# Shaping a minibinder for a SUKH-3 immunity protein

The target is a SUKH-3 immunity protein from a Micromonosporaceae toxin-antitoxin system.

Target sequence: MKPTRQPTTSSDIDPVITPAALLRAAAVYLQHHGWTQHQFYDLIADTTGPFPPACASGAIMTAATGRCLASGICTLDGDEDPDTITAIRALRVFAAWLDLEYTPVGYYETSAIDVIGDWNDYAGRTFDEVIETLTDAADDWDRTHLTGGAR

Its site combines a helical face (Ala21 to His33), an extended loop (Ile13 to Ile17), and nearby patches around Phe51, Ala63 and Asp83.

The starting binder has 94 residues: MKKKRIDVLMFFYDDGSVEAFILQTNLSEKELEAIEEAIEEVAEEIKEAIKKKEKLPKLKKVETEDYIFYVLIRGLAVDEEGALVLAQFILEEQ

Predicted complex (target, then binder):
Amino acid sequence: MKPTRQPTTSSDIDPVITPAALLRAAAVYLQHHGWTQHQFYDLIADTTGPFPPACASGAIMTAATGRCLASGICTLDGDEDPDTITAIRALRVFAAWLDLEYTPVGYYETSAIDVIGDWNDYAGRTFDEVIETLTDAADDWDRTHLTGGAR
Amino acid sequence: MKKKRIDVLMFFYDDGSVEAFILQTNLSEKELEAIEEAIEEVAEEIKEAIKKKEKLPKLKKVETEDYIFYVLIRGLAVDEEGALVLAQFILEEQ
């Protein structure tokens, strides 16, 4: 494979993957690999491959990092890798979409995961509702952040 | 300035197969016809990096017959059984 040429030095290229992109990726993940409640991933399900059924938070985290978080909530304190930081942004955006009283905390993102988890695990929650809500949140983020030519 | 781009989610399986899904795009139909070549090129490079346990740069340039795309690659921290990659292809402005 010949070396890939570096991008031009133009600052017009914006390398940031947006929360909206990750929320859409999470919806696609759930559509193709399955949705679960009461756990981040269903590791007992018939699929033994790299992409188990996930809850909404699990799908977002996997879309951002390319891996399934084992069983815990990571503590984030500002020196984490870019993929983890990107996951937290998307988790916060989705939590705020779900709950108007949600307030992110600076050192931890367990509050966003808790908000999403309570919503995801509601006994009346349906798969279609999860997909639609992820997509709606992504669409709203794009309307408020990409419309009008500003970043 | 709204950049022209396509966001693609790629699932890499341990049998060597790849599934790719368009998440969002504002590319024209002609640009969309060209993007499949770019997606295939990136997918092959990612497969080779996974096989060799090497990292790709998070940015790369992909040239097709008519277009140049810059590609942002995310989510490559993967286990040996497969990978999930979120790739944003950004069309170079002429």

All structures and effects on binding here are computed predictions, not measurements. Below, residues belong to the binder unless marked as the target's.

## Candidate 1

Problem: How does the starting design respond to mutating aspartate 7 to arginine and lysine 60 to arginine?

Solution: The candidate comes out behind in the prediction. These strand residues originally just graze target Ala21 and Arg5, respectively. The mutant has no reliable pose, so contacts cannot explain the loss.

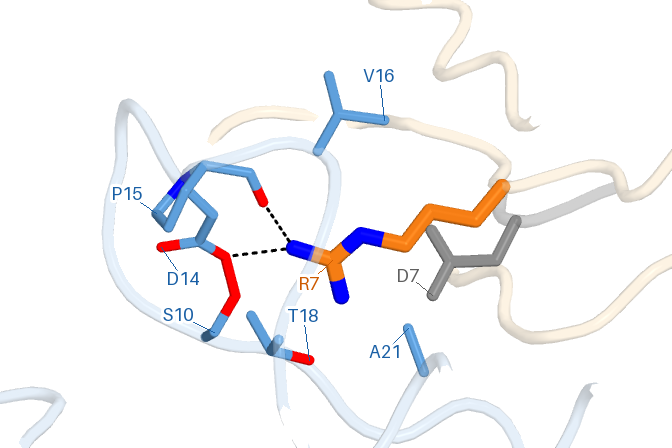
Aspartate 7 to arginine near target Thr18 and Ala21, with the old side chain gray, the new orange and target residues blue. These views use one predicted model apiece and draw its polar contacts as dashes; only those that persist from model to model count as bonds in the text.

## Candidate 2

Problem: What follows from phenylalanine 11 to serine, leucine 72 to lysine and glycine 75 to serine?

Solution: The prediction puts it behind. Phe11, on the first strand, lies against target Tyr29, His33 and Phe51, and Leu72 against target Pro15; Gly75 lacks a steady partner. Polar replacements plausibly weaken that packing, though their placement is uncertain.

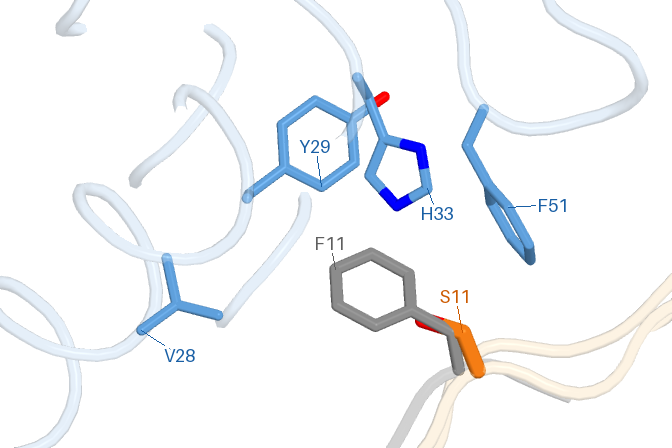
Phenylalanine 11 to serine beside target Tyr29, His33 and Phe51.

## Candidate 3

Problem: What about phenylalanine 11 to tyrosine with glutamate 45 to aspartate?

Solution: This pair falls behind in the prediction, without a dependable pose. Helical Glu45 has no lasting target contact. Tyrosine keeps the ring at 11, but its hydroxyl may fit poorly among the target's aromatics.

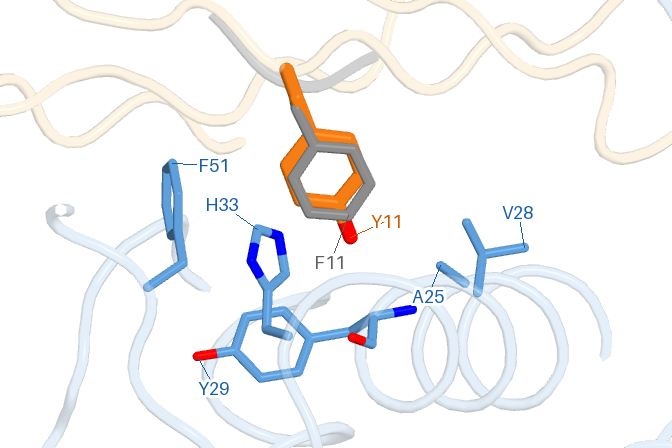
Phenylalanine 11 to tyrosine among target Tyr29, His33 and Phe51.

## Candidate 4

Problem: How do tyrosine 13 to alanine, leucine 72 to isoleucine and glutamate 93 to glutamine fare?

Solution: They come out behind in the prediction. Tyr13 hydrogen-bonds to target His33 and rests against target Phe51, roles alanine is ill-equipped for. Isoleucine may also disturb packing with target Pro15, while Glu93 has no regular contact. An uncertain pose leaves the cause open.

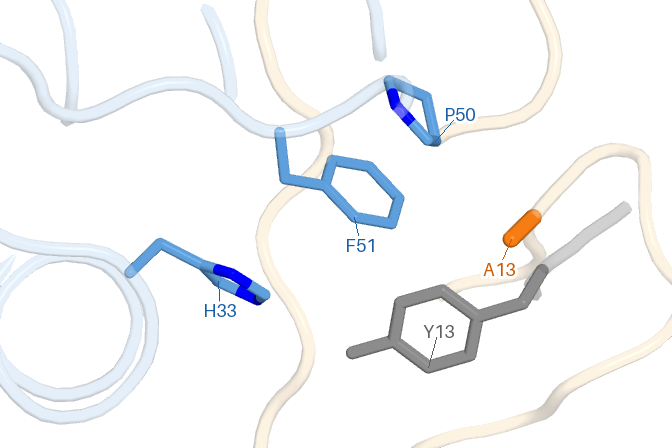
Tyrosine 13 to alanine, overlaid on the earlier pose, near target His33 and Phe51.

## Candidate 5

Problem: What comes of aspartate 7 to glutamate and phenylalanine 11 to tryptophan?

Solution: The candidate lands behind in the prediction and cannot be placed confidently. Tryptophan may be too bulky for Phe11's aromatic niche, although the longer acid near target Ala21 could also contribute.

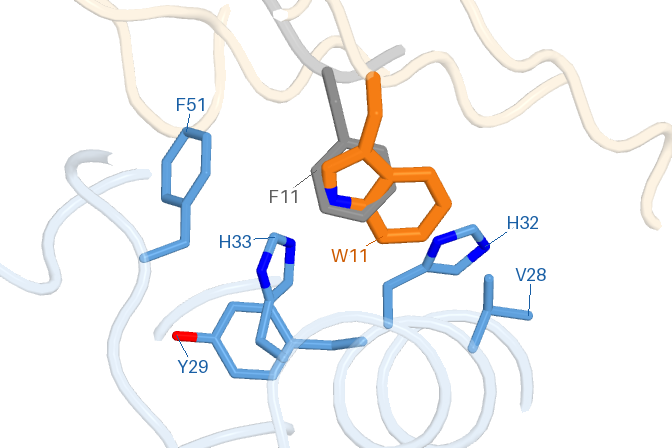
Phenylalanine 11 to tryptophan beside target Tyr29, His33 and Phe51.

## Candidate 6

Problem: Do phenylalanine 12 to histidine and leucine 86 to alanine help or hurt?

Solution: They leave the design behind in the prediction, its pose unresolved. Phe12 only brushes target Pro50 and Phe51, whereas Leu86, on the fifth strand, covers target Ile17. Alanine probably sacrifices that hydrophobic contact.

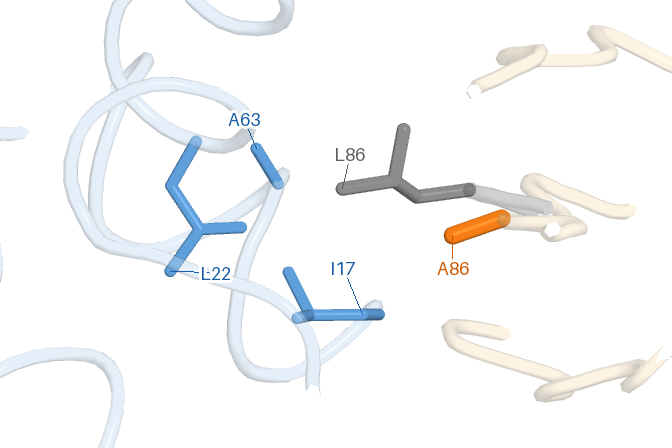
Leucine 86 to alanine near target Ile17, Leu22 and Ala63.

## Candidate 7

Problem: Where do phenylalanine 11 to leucine, leucine 23 to asparagine and glutamate 92 to glycine lead?

Solution: The prediction places them behind, with no trustworthy pose. Loop residue Leu23 leans on target Arg24, Ala25 and Val28, where polar asparagine may fit badly. Losing Phe11's ring, or loosening a strand with glycine, could matter too.

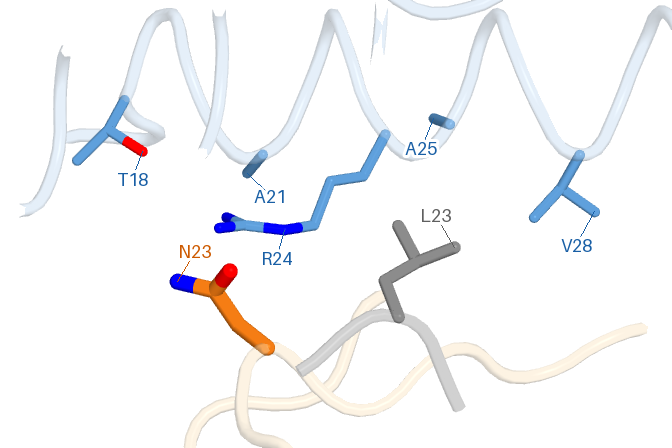
Leucine 23 to asparagine, overlaid on the earlier pose, near target Arg24, Ala25 and Val28.

## Candidate 8

Problem: What does glutamate 81 to lysine do?

Solution: It comes out ahead in the prediction and becomes the running best. Either side chain at this loop position merely skims target Pro50. Elsewhere, Leu72 gains contact with target Ile17 and Ile90 with target Pro15, while Tyr13 loses its hydrogen bond to target His33. The charge reversal may suit an acidic target, but no direct contact explains the gain.

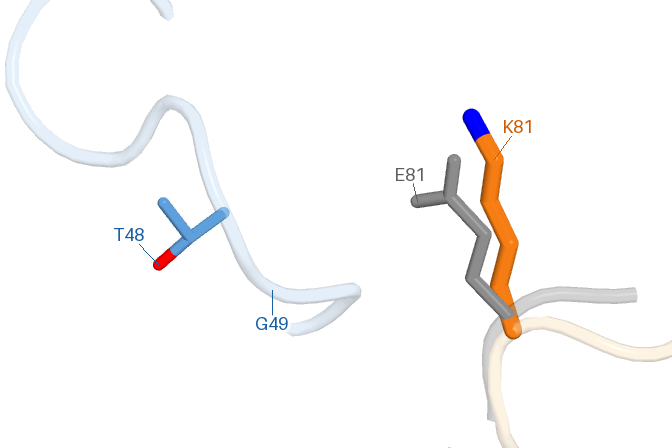
Glutamate 81 to lysine near target Thr48 and Gly49.

## Candidate 9

Problem: How do leucine 23 to tyrosine and lysine 81 to arginine compare with the running best?

Solution: They fall far behind in the prediction. Tyrosine may crowd the target helix where Leu23 fits, while Lys81 makes little contact. Without a reliable pose or separate tests, blame remains uncertain.

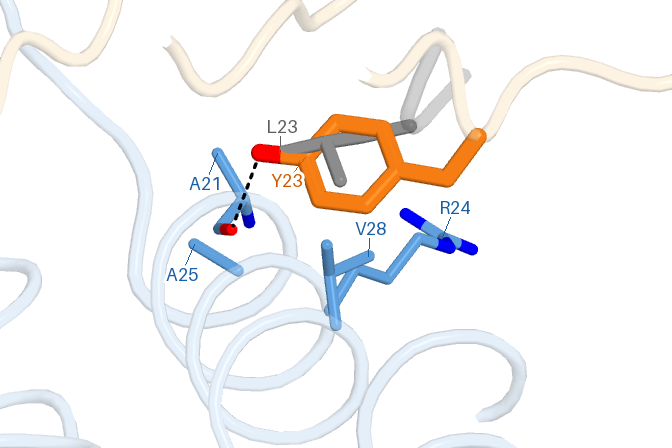
Leucine 23 to tyrosine beside target Arg24, Ala25 and Val28.

## Candidate 10

Problem: What is the effect of leucine 59 to phenylalanine?

Solution: This mutation comes out behind in the prediction. Leu59, on the third strand, touches target Pro15. A rigid ring may be too large there, though the new geometry is unresolved.

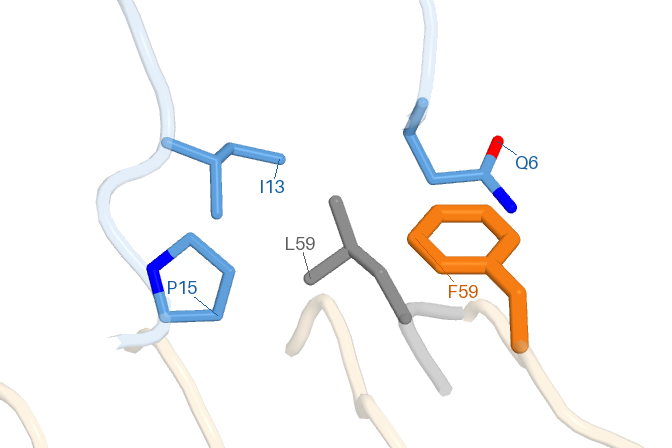
Leucine 59 to phenylalanine near target Ile13 and Pro15.

## Candidate 11

Problem: What about aspartate 14 to proline, leucine 59 to valine and leucine 72 to tyrosine?

Solution: The prediction puts them ahead, and all three carry forward. Pro14 gives its loop a new contact with target Pro50. Val59 lets go of target Pro15, while Tyr72 keeps that partner but drops target Val16 and Ile17. Tyr70 also leaves target Ile13. The proline's packing may outweigh these losses, but no mutation is isolated.

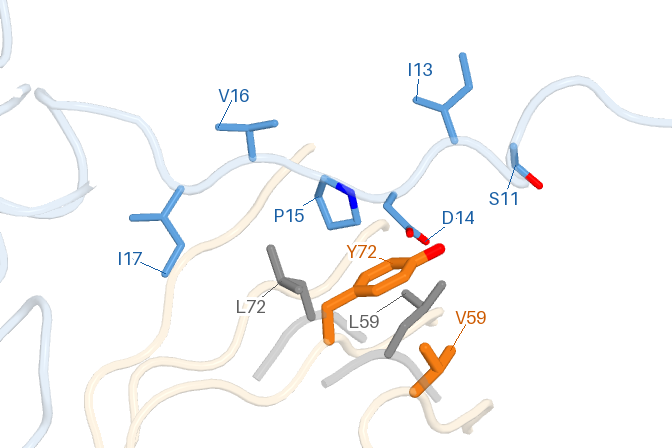
Leucine 72 to tyrosine and leucine 59 to valine around target Pro15.

## Candidate 12

Problem: How do glutamate 45 to aspartate and leucine 76 to lysine fare?

Solution: They come out ahead in the prediction, and both join the running best. Leu76 hardly reaches target Thr65 and Gly66, whereas Lys76 forms salt bridges from its loop to target Asp81 and Asp83. Arg74 gives up its own bridge to target Asp83, and Gln88 leaves target Ile17. Since position 45 still lacks steady contact, charge pairing is the likelier explanation.

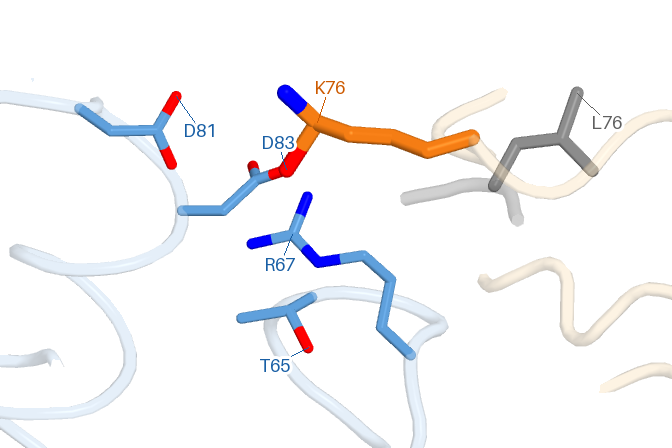
Leucine 76 to lysine near target Asp81 and Asp83.

## Candidate 13

Problem: What follows from phenylalanine 11 to glycine, phenylalanine 21 to serine and lysine 76 to serine?

Solution: The candidate drops far behind in the prediction, with no credible pose. It removes Phe11's aromatic packing, Phe21's ring against target Val28 and His32, and Lys76's charge. Any or all could be responsible.

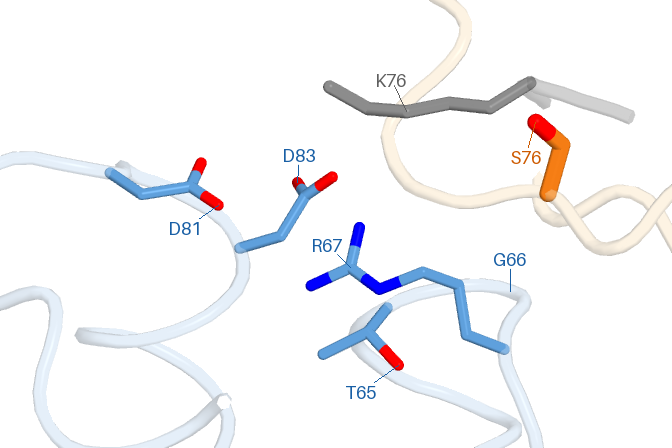
Lysine 76 to serine near target Asp81 and Asp83.

## Candidate 14

Problem: What does phenylalanine 11 to valine do alone?

Solution: It comes out far behind in the prediction. Valine retains target Phe51 but loses target Tyr29 and His33. The binder shifts, with Tyr13 leaving target Phe51 and Gln88 regaining target Ile17. This isolated change suggests that phenylalanine's reach and flat shape are needed to span the aromatic cluster.

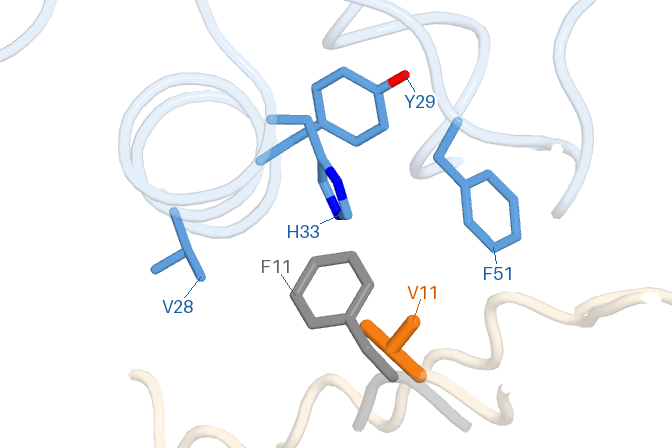
Phenylalanine 11 to valine among target Tyr29, His33 and Phe51.

## Candidate 15

Problem: Where do lysine 60 to valine and glutamine 88 to threonine lead?

Solution: They move ahead in the prediction, and both are kept. Position 60 has no steady contact before or after. Gln88 only grazes target Val16, whereas Thr88 sits against target Pro15. In a shifted pose, Arg5 hydrogen-bonds to the backbone of target Val16, and Ile90 meets target Pro15. Both new residues are beta-branched and favor strands, so either may help seat the sheet.

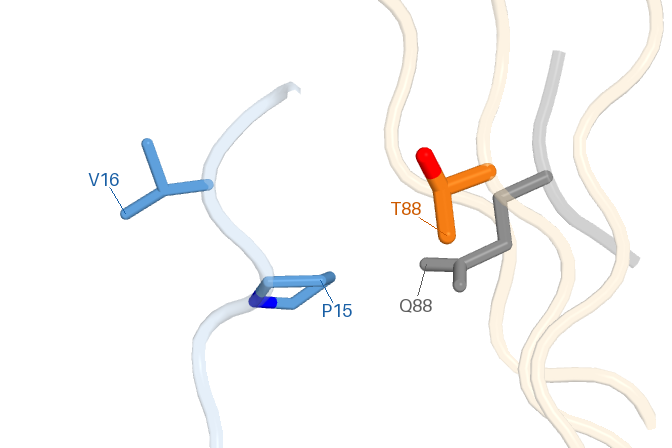
Glutamine 88 to threonine beside target Pro15 and Val16.

## What this target wants

Candidate 15 is the overall best, far ahead of the start in the prediction and with a confidently modelled interface. It carries Pro14, Asp45, Val59, Val60, Tyr72, Lys76, Lys81 and Thr88.

Final sequence: MKKKRIDVLMFFYPDGSVEAFILQTNLSEKELEAIEEAIEEVAEDIKEAIKKKEKLPKVVKVETEDYIFYVYIRGKAVDEKGALVLATFILEEQ

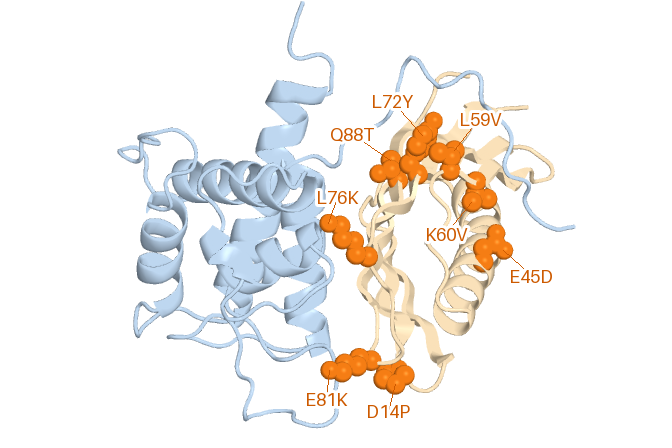
The final complex, with the target pale blue, the binder pale orange and mutated side chains as orange spheres.

The predictions favor phenylalanine at 11 against target Tyr29, His33 and Phe51, flanked by Tyr13, with hydrophobic Leu9, Phe21 and Leu23 along the target helix. They favor Leu86 on target Ile17, and Tyr72, Thr88 and Ile90 packed around target Pro15. At the edges, they favor a positive side chain at 76 facing target Asp81 and Asp83, proline at 14, and lysine over glutamate at 81.

They argue most directly against shrinking Phe11 to valine or placing phenylalanine at 59. Combined mutations also caution against other replacements at 11, polar or bulky residues at 23, and trimming the side chains at 13, 21 or 86.